# Reshaping a minibinder along the C-terminal strands of LptC

The binder covered the C-terminal end of LptC, the periplasmic protein of the lipopolysaccharide export ABC transporter, here from Phenylobacterium. This surface consisted of two β-strands joined by a glycine-rich loop, offering exposed backbone, hydrophobic side chains and several basic residues.

Target sequence: MSTDLTFNAAREGRRKRLVWVRVLRLGLPLAAATVVAGVAGQIAWRSLAVLRAPPPVAAETAVRMINPSFRGQGRDGSRYVVTARSGVRDAGDAARILLDSPTVFIGRAGEPDGARSVAQRGVFREDDLTLRLEGDVRLERGGSRFVAKVATINTATGQISGEGLKGAGDTGAVQADSYAIDGAGDRMVLKGGVRARISGR

Starting 80-residue minibinder: GLVIEDENVELEIFWDGVIFDTTLKGNNLNIIVTPKKKYSKEELEKIIEEVLEIIRELLKDVFEKLKENGKLPITINIQQ

Predicted complex (target, then binder):
Amino acid sequence: MSTDLTFNAAREGRRKRLVWVRVLRLGLPLAAATVVAGVAGQIAWRSLAVLRAPPPVAAETAVRMINPSFRGQGRDGSRYVVTARSGVRDAGDAARILLDSPTVFIGRAGEPDGARSVAQRGVFREDDLTLRLEGDVRLERGGSRFVAKVATINTATGQISGEGLKGAGDTGAVQADSYAIDGAGDRMVLKGGVRARISGR
Amino acid sequence: GLVIEDENVELEIFWDGVIFDTTLKGNNLNIIVTPKKKYSKEELEKIIEEVLEIIRELLKDVFEKLKENGKLPITINIQQ
């Protein structure tokens, strides 16, 4: 290919079509180079800005709450309590509160035990009253204990759903890729890779 | 109660000293029955009937979905 370029004489370059092809051939690579340089420059500038910019300091964003407690009542009259070791409002989305070591309790009048959950990390969303739990998630209700990869708790309803469930109680063990537990805790739906061991009598 | 919405399911049910290794694949339900105690034929049949009812309740949503899709009858194979 490159050897063919050395034999090209400019004899046929008089046609306007040939001139336009050369202009487009040079303009296109220059335009592409400009775009690449612009993107590279933006990436480099963004990287340098991260290194130069102090982390966004608490003056606008990061009041760390120590031992926060969020309490309320769901639409069905259930009460919820979300506590954590610490929490901070997300700088990128003010509706999100990032929790360290959250604990959740959801109780209904007349139910002595309620539902309890713990995890290493959580995100509480104030706009829809949901709590997403990750990291060694443990769920307890009515003597049953479950471990999950992810749990999303609707604190307004007590519904729990998520992924990577394993659990055991007096009567057996279950495993599934995804799960959903209704707010009353009467129904658990399992889907994906479902394996169960059930014991009785 | 527990509800299963997966058409491919593995269940191990230990009931009254009998192990039921149950596998659902599509519309085929396979059950391997392994008694851990000595039972009369009548006693074992009663236990099997009780466990079949448990399995039906656990898989009722799956069976209803199969019915809606026109995939009935469900084939049940039991080995002792």
């Amino acid at each position: 290919m490159s050897t063919d370029l050395t034999f090209n004489a400019a004899r046929e370059g008089r046609r306007k079509r040939l001139v336009w092809v050369r202009v487009l051939r040079l303009g296109l690579p220059l335009a592409a180079a400009t775009v690449v340089a612009g993107v590279a420059g933006q990436i480099a500038w963004r990287s340098l800005a991260v290194l130069r910019a102090p982390p966004p300091v608490a003056a606008e964003t990061a009041v760390r709450m120590i031992n926060p407690s969020f309490r309320g009542q769901g639409r069905d009259g259930s009460r919820y309590v979300v506590t954590a070791r610490s929490g901070v409002r997300d700088a990128g989305d003010a509706a999100r509160i990032l929790l360290d070591s959250p604990t959740v309790f959801i109780g209904r009048a007349g139910e002595p035990d309620g539902a309890r959950s713990v995890a290493q990390r959580g995100v509480f969303r104030e706009d829809d009253l949901t709590l997403r739990l990750e990291g060694d998630v443990r769920l307890e209700r009515g003597g049953s204990r479950f471990v999950a990869k992810v749990a999303t708790i609707n604190t307004a309803t007590g519904q729990i759903s998520g992924e990577g469930l394993k659990g055991a109680g007096d009567t057996g063990a279950v495993q599934a890729d995804s799960y959903a537990i209704d707010g009353a805790g009467d129904r658990m739906v399992l889907k994906g890779g479902v394996r169960a061991r059930i014991s009785g009598r | 109660g527990l509800v299963i919405e997966d058409e491919n399911v593995e269940l191990e049910i230990f009931w009254d000293g009998v192990i039921f290794d149950t596998t659902l694949k599509g519309n085929n339900l396979n059950i391997i029955v392994t008694p851990k105690k000595k039972y009369s034929k009548e006693e074992l049949e009663k236990i099997i009937e009780e466990v079949l009812e448990i399995i039906r309740e656990l898989l009722k949503d799956v069976f209803e979905k199969l019915k809606e899709n026109g995939k009935l009858p469900i084939t049940i194979n039991i080995q002792q």

The binder's first strand paired with the target from Asp186 to Leu190, and its second from Val194 to Gly200, with its helix lying alongside. A script chose the substitutions, and each mutant was built on and compared with the template, the best design up to that point. All structures and outcomes were computed predictions, with nothing measured at the bench.

## 1. L11M/F14L

L11M/F14L left the modelled interface essentially unchanged, so the starting design remained the template. On the second strand, Met11 rested against target Ala196 as leucine had. Leu14 kept the backbone hydrogen bonds to target Ile198 and Gly200 and also reached Ser199, while the binder shifted and its Glu12 lost contact with target Arg197.

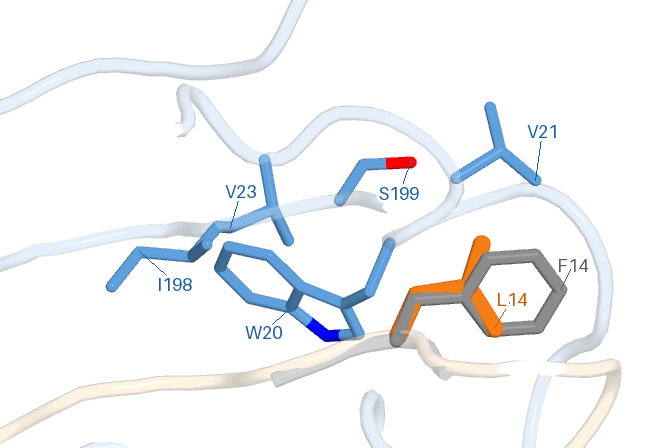
F14L near target Trp20, Ile198 and Ser199, with the old side chain gray, the new one orange and target residues blue. Dashes in these pictures mark polar contacts in a single prediction; the text counts only contacts that most of the models share.

## 2. V9A

With V9A the modelled interface improved, and this mutant became the template. Both valine and alanine at this second-strand position lay against target Val194, but the pose shifted. The smaller side chain may have let the strands settle together more comfortably while preserving the hydrophobic contact.

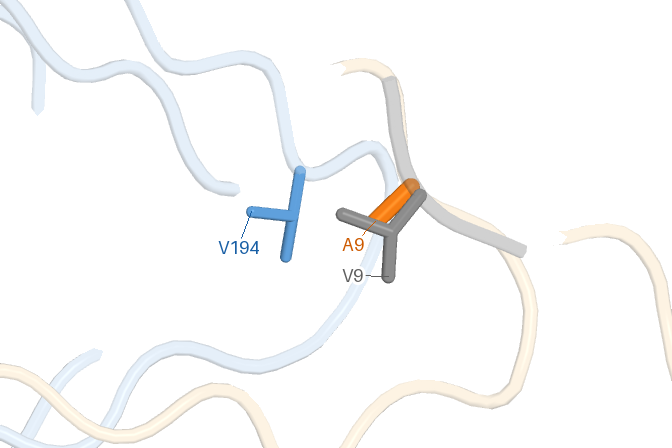
V9A beside target Val194, with the old binder superposed on the new pose.

## 3. K46E/D61P

K46E/D61P improved the modelled interface and was carried forward. Both positions lay in the helix, and residue 46 had no stable target contact before or after. Pro61 only grazed target Arg187, where aspartate had formed a salt bridge, while binder Asp16 gained a backbone hydrogen bond to target Arg201. Proline may have adjusted the helix, but the contacts did not reveal which substitution helped.

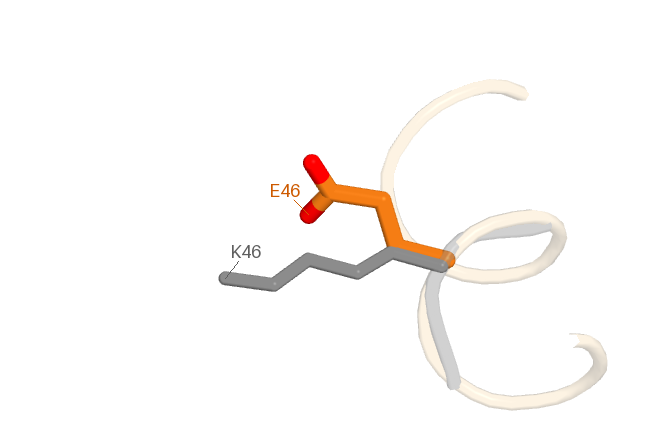
K46E after superposition of the binders, with no target residue near enough to draw.

## 4. E10M/L58G

The modelled interface deteriorated sharply with E10M/L58G, and the template stood. In a shifted pose, Met10 kept the strand pairing and still leaned on target Arg195, but without the salt bridge. Gly58 lost the contact that leucine had made from the helix to target Ile198. Glycine could both leave a cavity and weaken the helix, although neither substitution was tested alone.

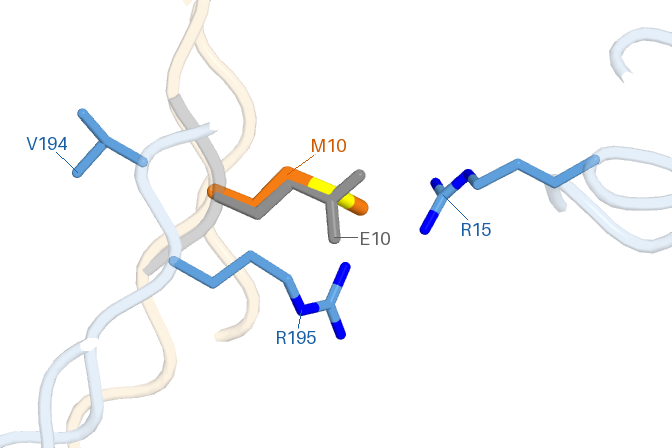
E10M near target Arg15, Val194 and Arg195, with the binders superposed.

## 5. E10L/F14L

E10L/F14L made little difference to the modelled interface and was not kept. Leu10 gave up the salt bridge to target Arg195 but still lay along it, and Leu14 reproduced phenylalanine's contacts. The binder moved, and its Asp6 gained a hydrogen bond to the backbone of target Gly193. With the strand pairing intact, the salt bridge appeared dispensable.

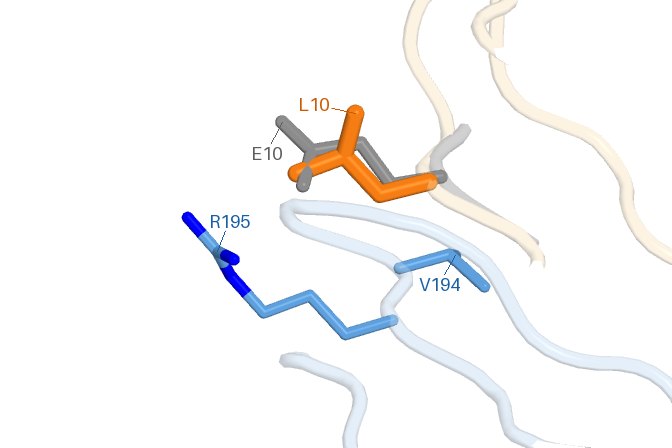
E10L beside target Val194 and Arg195.

## 6. D6N

D6N caused a large deterioration of the modelled interface and was discarded. Asp6, in the loop between the binder's first two strands, had rested against target Lys191 and hydrogen-bonded to the backbone of Gly192. The mutant could not be placed reliably, so its contacts were uncertain. Asparagine is nearly the same size as aspartate but neutral, suggesting that negative charge mattered beside this lysine.

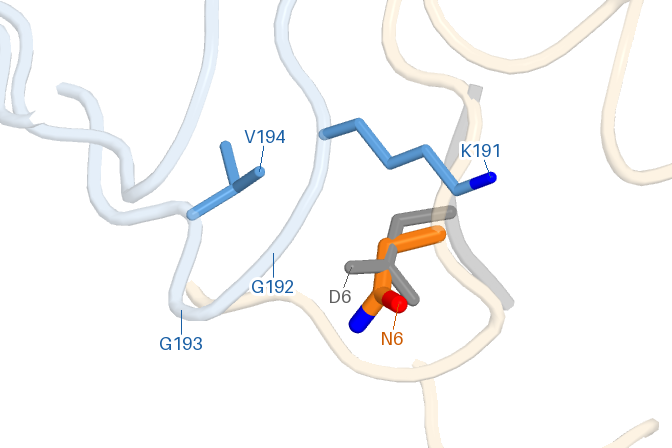
D6N at the target segment from Lys191 to Val194.

## 7. V3G/E5I/F14Y

Under V3G/E5I/F14Y the modelled interface deteriorated, leaving the template as it was. All three positions kept their backbone hydrogen bonds, but Gly3 lost target Arg187 and Tyr14 lost Ser199, while Ile5 in the loop added target Lys191 to its contact with Val189.

As the pose shifted, binder Asp6 gained a hydrogen bond to target Gly193, binder Asp16 lost its backbone bond to target Arg201, and binder Lys65 approached target Lys191. A flexible glycine in the first strand and repulsion between the lysines were both plausible costs, but could not be separated.

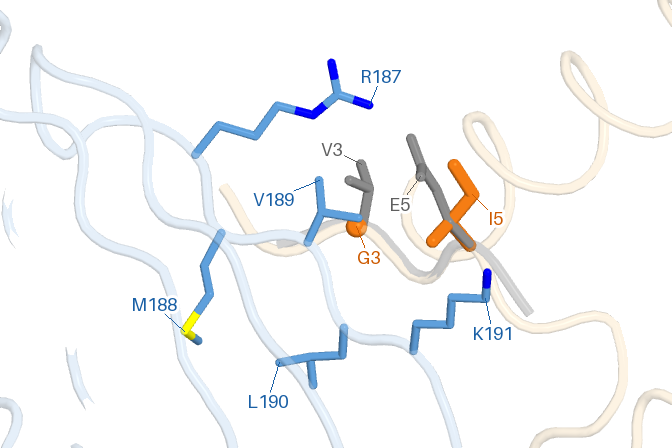
V3G and E5I along the target strand from Arg187 to Lys191.

## 8. E10R

The modelled interface held roughly steady with E10R, which was not adopted. The pose shifted, yet Arg10 preserved the backbone bonds to target Val194 and Ala196 and stayed against Arg195, now a like charge. Tolerance of a full charge reversal argued that the original salt bridge contributed little.

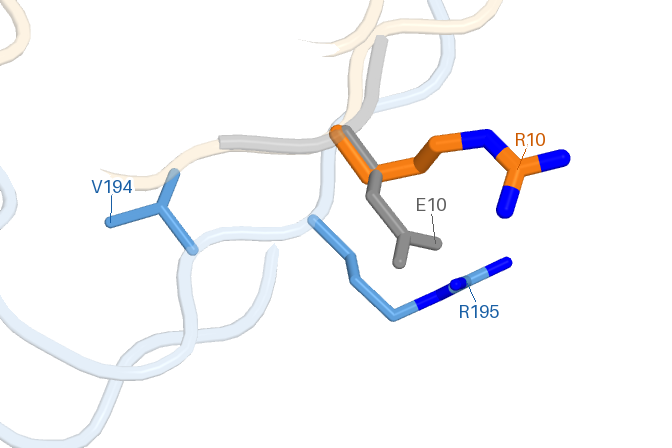
E10R next to target Val194 and Arg195.

## 9. V3I/L52M/L66Y

V3I/L52M/L66Y gave an improved modelled interface and a new template. Ile3 kept the backbone bonds to target Met188 and Leu190, and its side chain met Val189 where valine had met Arg187. Helix positions 52 and 66 had no lasting target contact in either form. The binder shifted, and its Asp16 lost the backbone bond to target Arg201. A larger β-branched residue may have suited the strand, though the helix substitutions could also have acted through the fold.

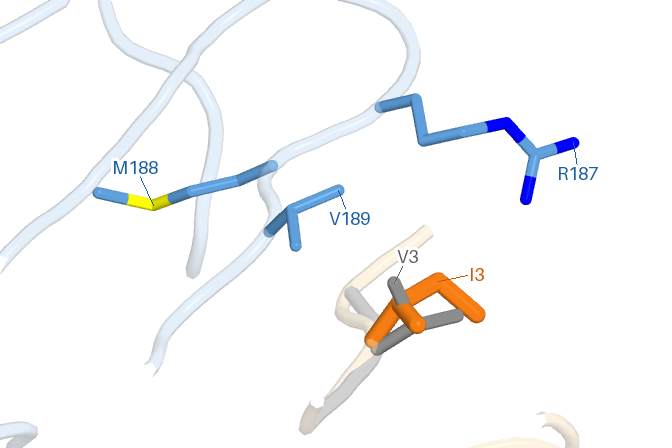
V3I near target Arg187, Met188 and Val189, with the binders superposed.

## 10. E10L/F14L/I78V

No appreciable change in the modelled interface followed E10L/F14L/I78V, and the template was retained. Despite a shift in pose, both leucines maintained the strand pairing, with Leu10 again forfeiting the salt bridge to target Arg195. Position 78, on the binder's fifth strand, did not consistently touch the target as either residue.

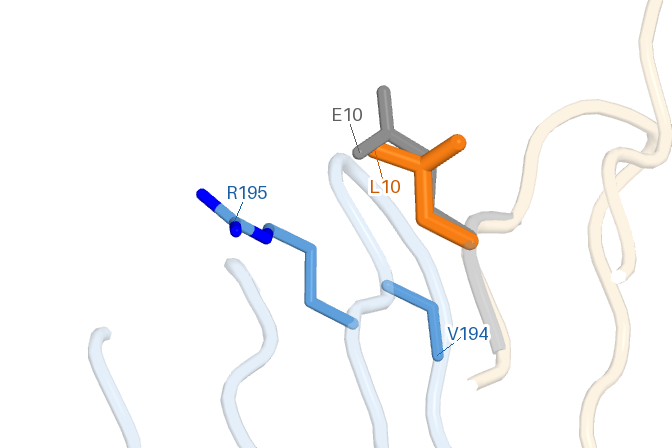
E10L by target Val194 and Arg195, with the old binder overlaid on the new pose.

## 11. E5D/L58I

The modelled interface improved with E5D/L58I, and both substitutions entered the template. The shorter Asp5 kept its backbone bond to target Leu190 but no longer reached Val189, and Ile58 only brushed target Ile198, against which leucine had packed.

In the shifted pose, binder Leu11 reached target Ile198 and binder Glu12 formed a salt bridge with target Arg197, while binder Leu2 lost target Met188. The benefit may therefore have come from reseating the binder, with neither substitution's share established.

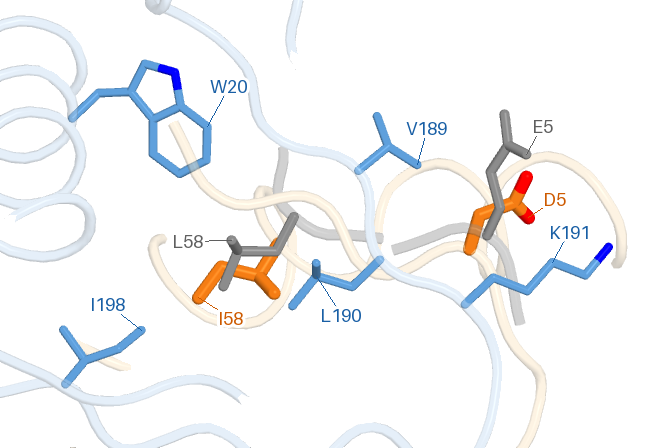
E5D and L58I with target Trp20, Val189, Leu190, Lys191 and Ile198.

## 12. F14A/E50S

F14A/E50S left the modelled interface much as it was and was set aside. Ala14 held the same backbone bonds to target Ile198 and Gly200, implying that the ring was unnecessary. Ser50 lost the helix's salt bridge to target Arg201, and the one between binder Glu12 and target Arg197 also disappeared. Neither ion pair seemed essential.

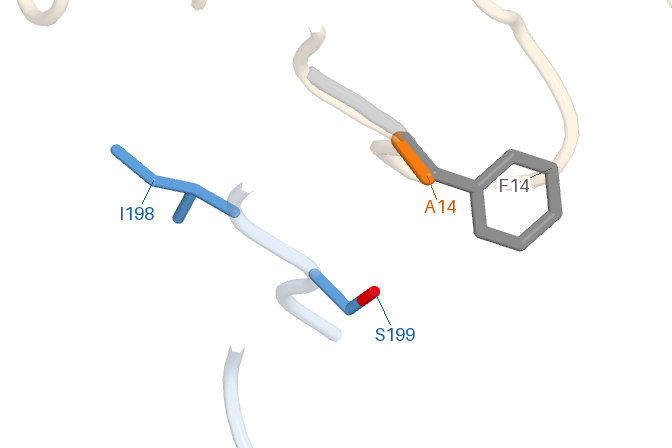
F14A beside target Ile198 and Ser199, with the binders superposed.

## 13. A9I

With A9I the modelled interface deteriorated, so alanine stayed. Although larger, isoleucine made only glancing contact with target Val194, where alanine had sat closely. Binder Asp6 left target Lys191, touching Gly192 and gaining hydrogen bonds to the backbone of Gly193 and Val194. Bulk may have displaced the neighbouring loop, and alanine's advantage over both valine and isoleucine suggested limited room.

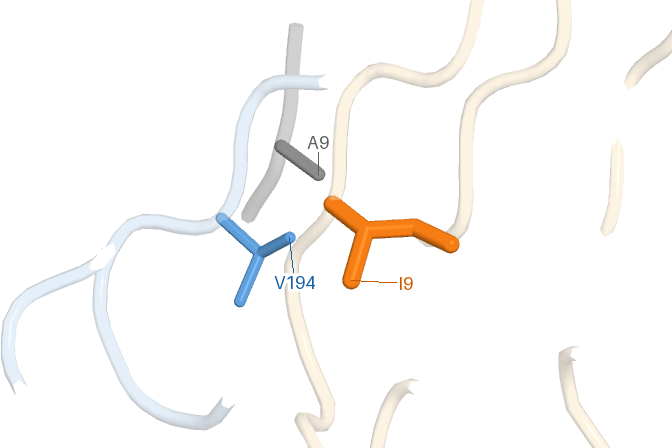
A9I next to target Val194.

## 14. D6N/F14L

D6N/F14L brought a severe deterioration of the modelled interface and was dropped. Asn6 retained aspartate's contacts with target Lys191 and Gly192 and added Val194, while Leu14 kept its backbone bonds and added target Ser199. These contacts did not explain the loss. Since D6N had been very damaging alone and F14L had been tolerated in other mutants, the missing charge was the likelier cause.

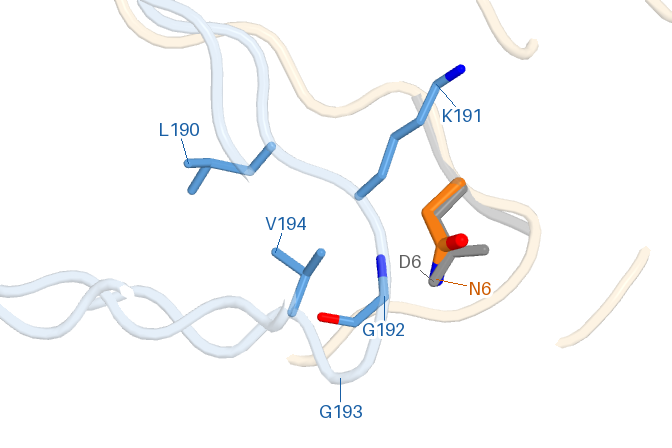
D6N alongside target residues Leu190 to Val194.

## 15. E57A/I58V

The modelled interface was about the same after E57A/I58V, which did not replace the template. Helix position 57 had no persistent target contact either way, and Val58 skimmed target Ile198 as isoleucine had. A somewhat smaller hydrophobic residue apparently sufficed.

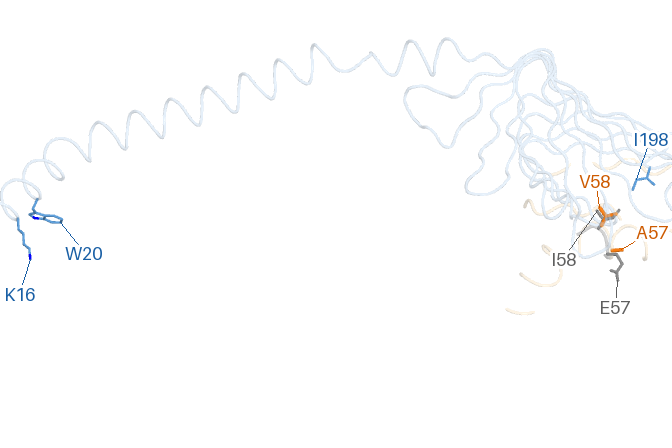
E57A and I58V near target Lys16, Trp20 and Ile198.

## What this surface asked of a binder

The best design was mutant 11, carrying V3I/E5D/V9A/K46E/L52M/L58I/D61P/L66Y. Its modelled interface was greatly improved over the start and was predicted with confidence.

Final sequence: GLIIDDENAELEIFWDGVIFDTTLKGNNLNIIVTPKKKYSKEELEEIIEEVMEIIREILKPVFEKYKENGKLPITINIQQ

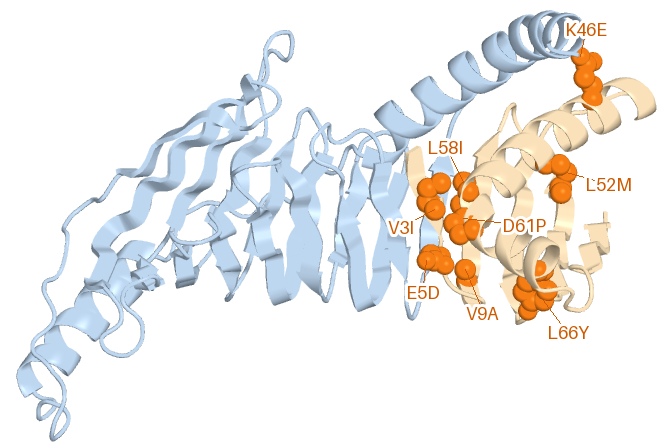
The final complex, with the target pale blue, the binder pale orange and side chains that differ from the start as orange spheres.

The predictions favored a binder that paired with both target strands, through the backbone of positions 1, 3 and 5 and of positions 10, 12 and 14. Hydrophobic side chains accompanied this pairing. Binder Leu2, Ile3 and Ile4 covered target Leu190, Val189 and Val194, binder Leu11 and Ile13 gathered at target Ile198, and binder Trp15 and Ile54 reached Val23 in the target's helix. Most of these were never varied.

The clearest predicted preferences were for aspartate at position 6, beside target Lys191, and a small alanine at position 9, against target Val194. Branched hydrophobic residues suited positions 3 and 58, whereas positions 10 and 14 accepted varied side chains and individual salt bridges appeared expendable. The predictions argued against asparagine at position 6, bulk at position 9 and, less certainly because it was tried only in combinations, glycine at positions 3 and 58.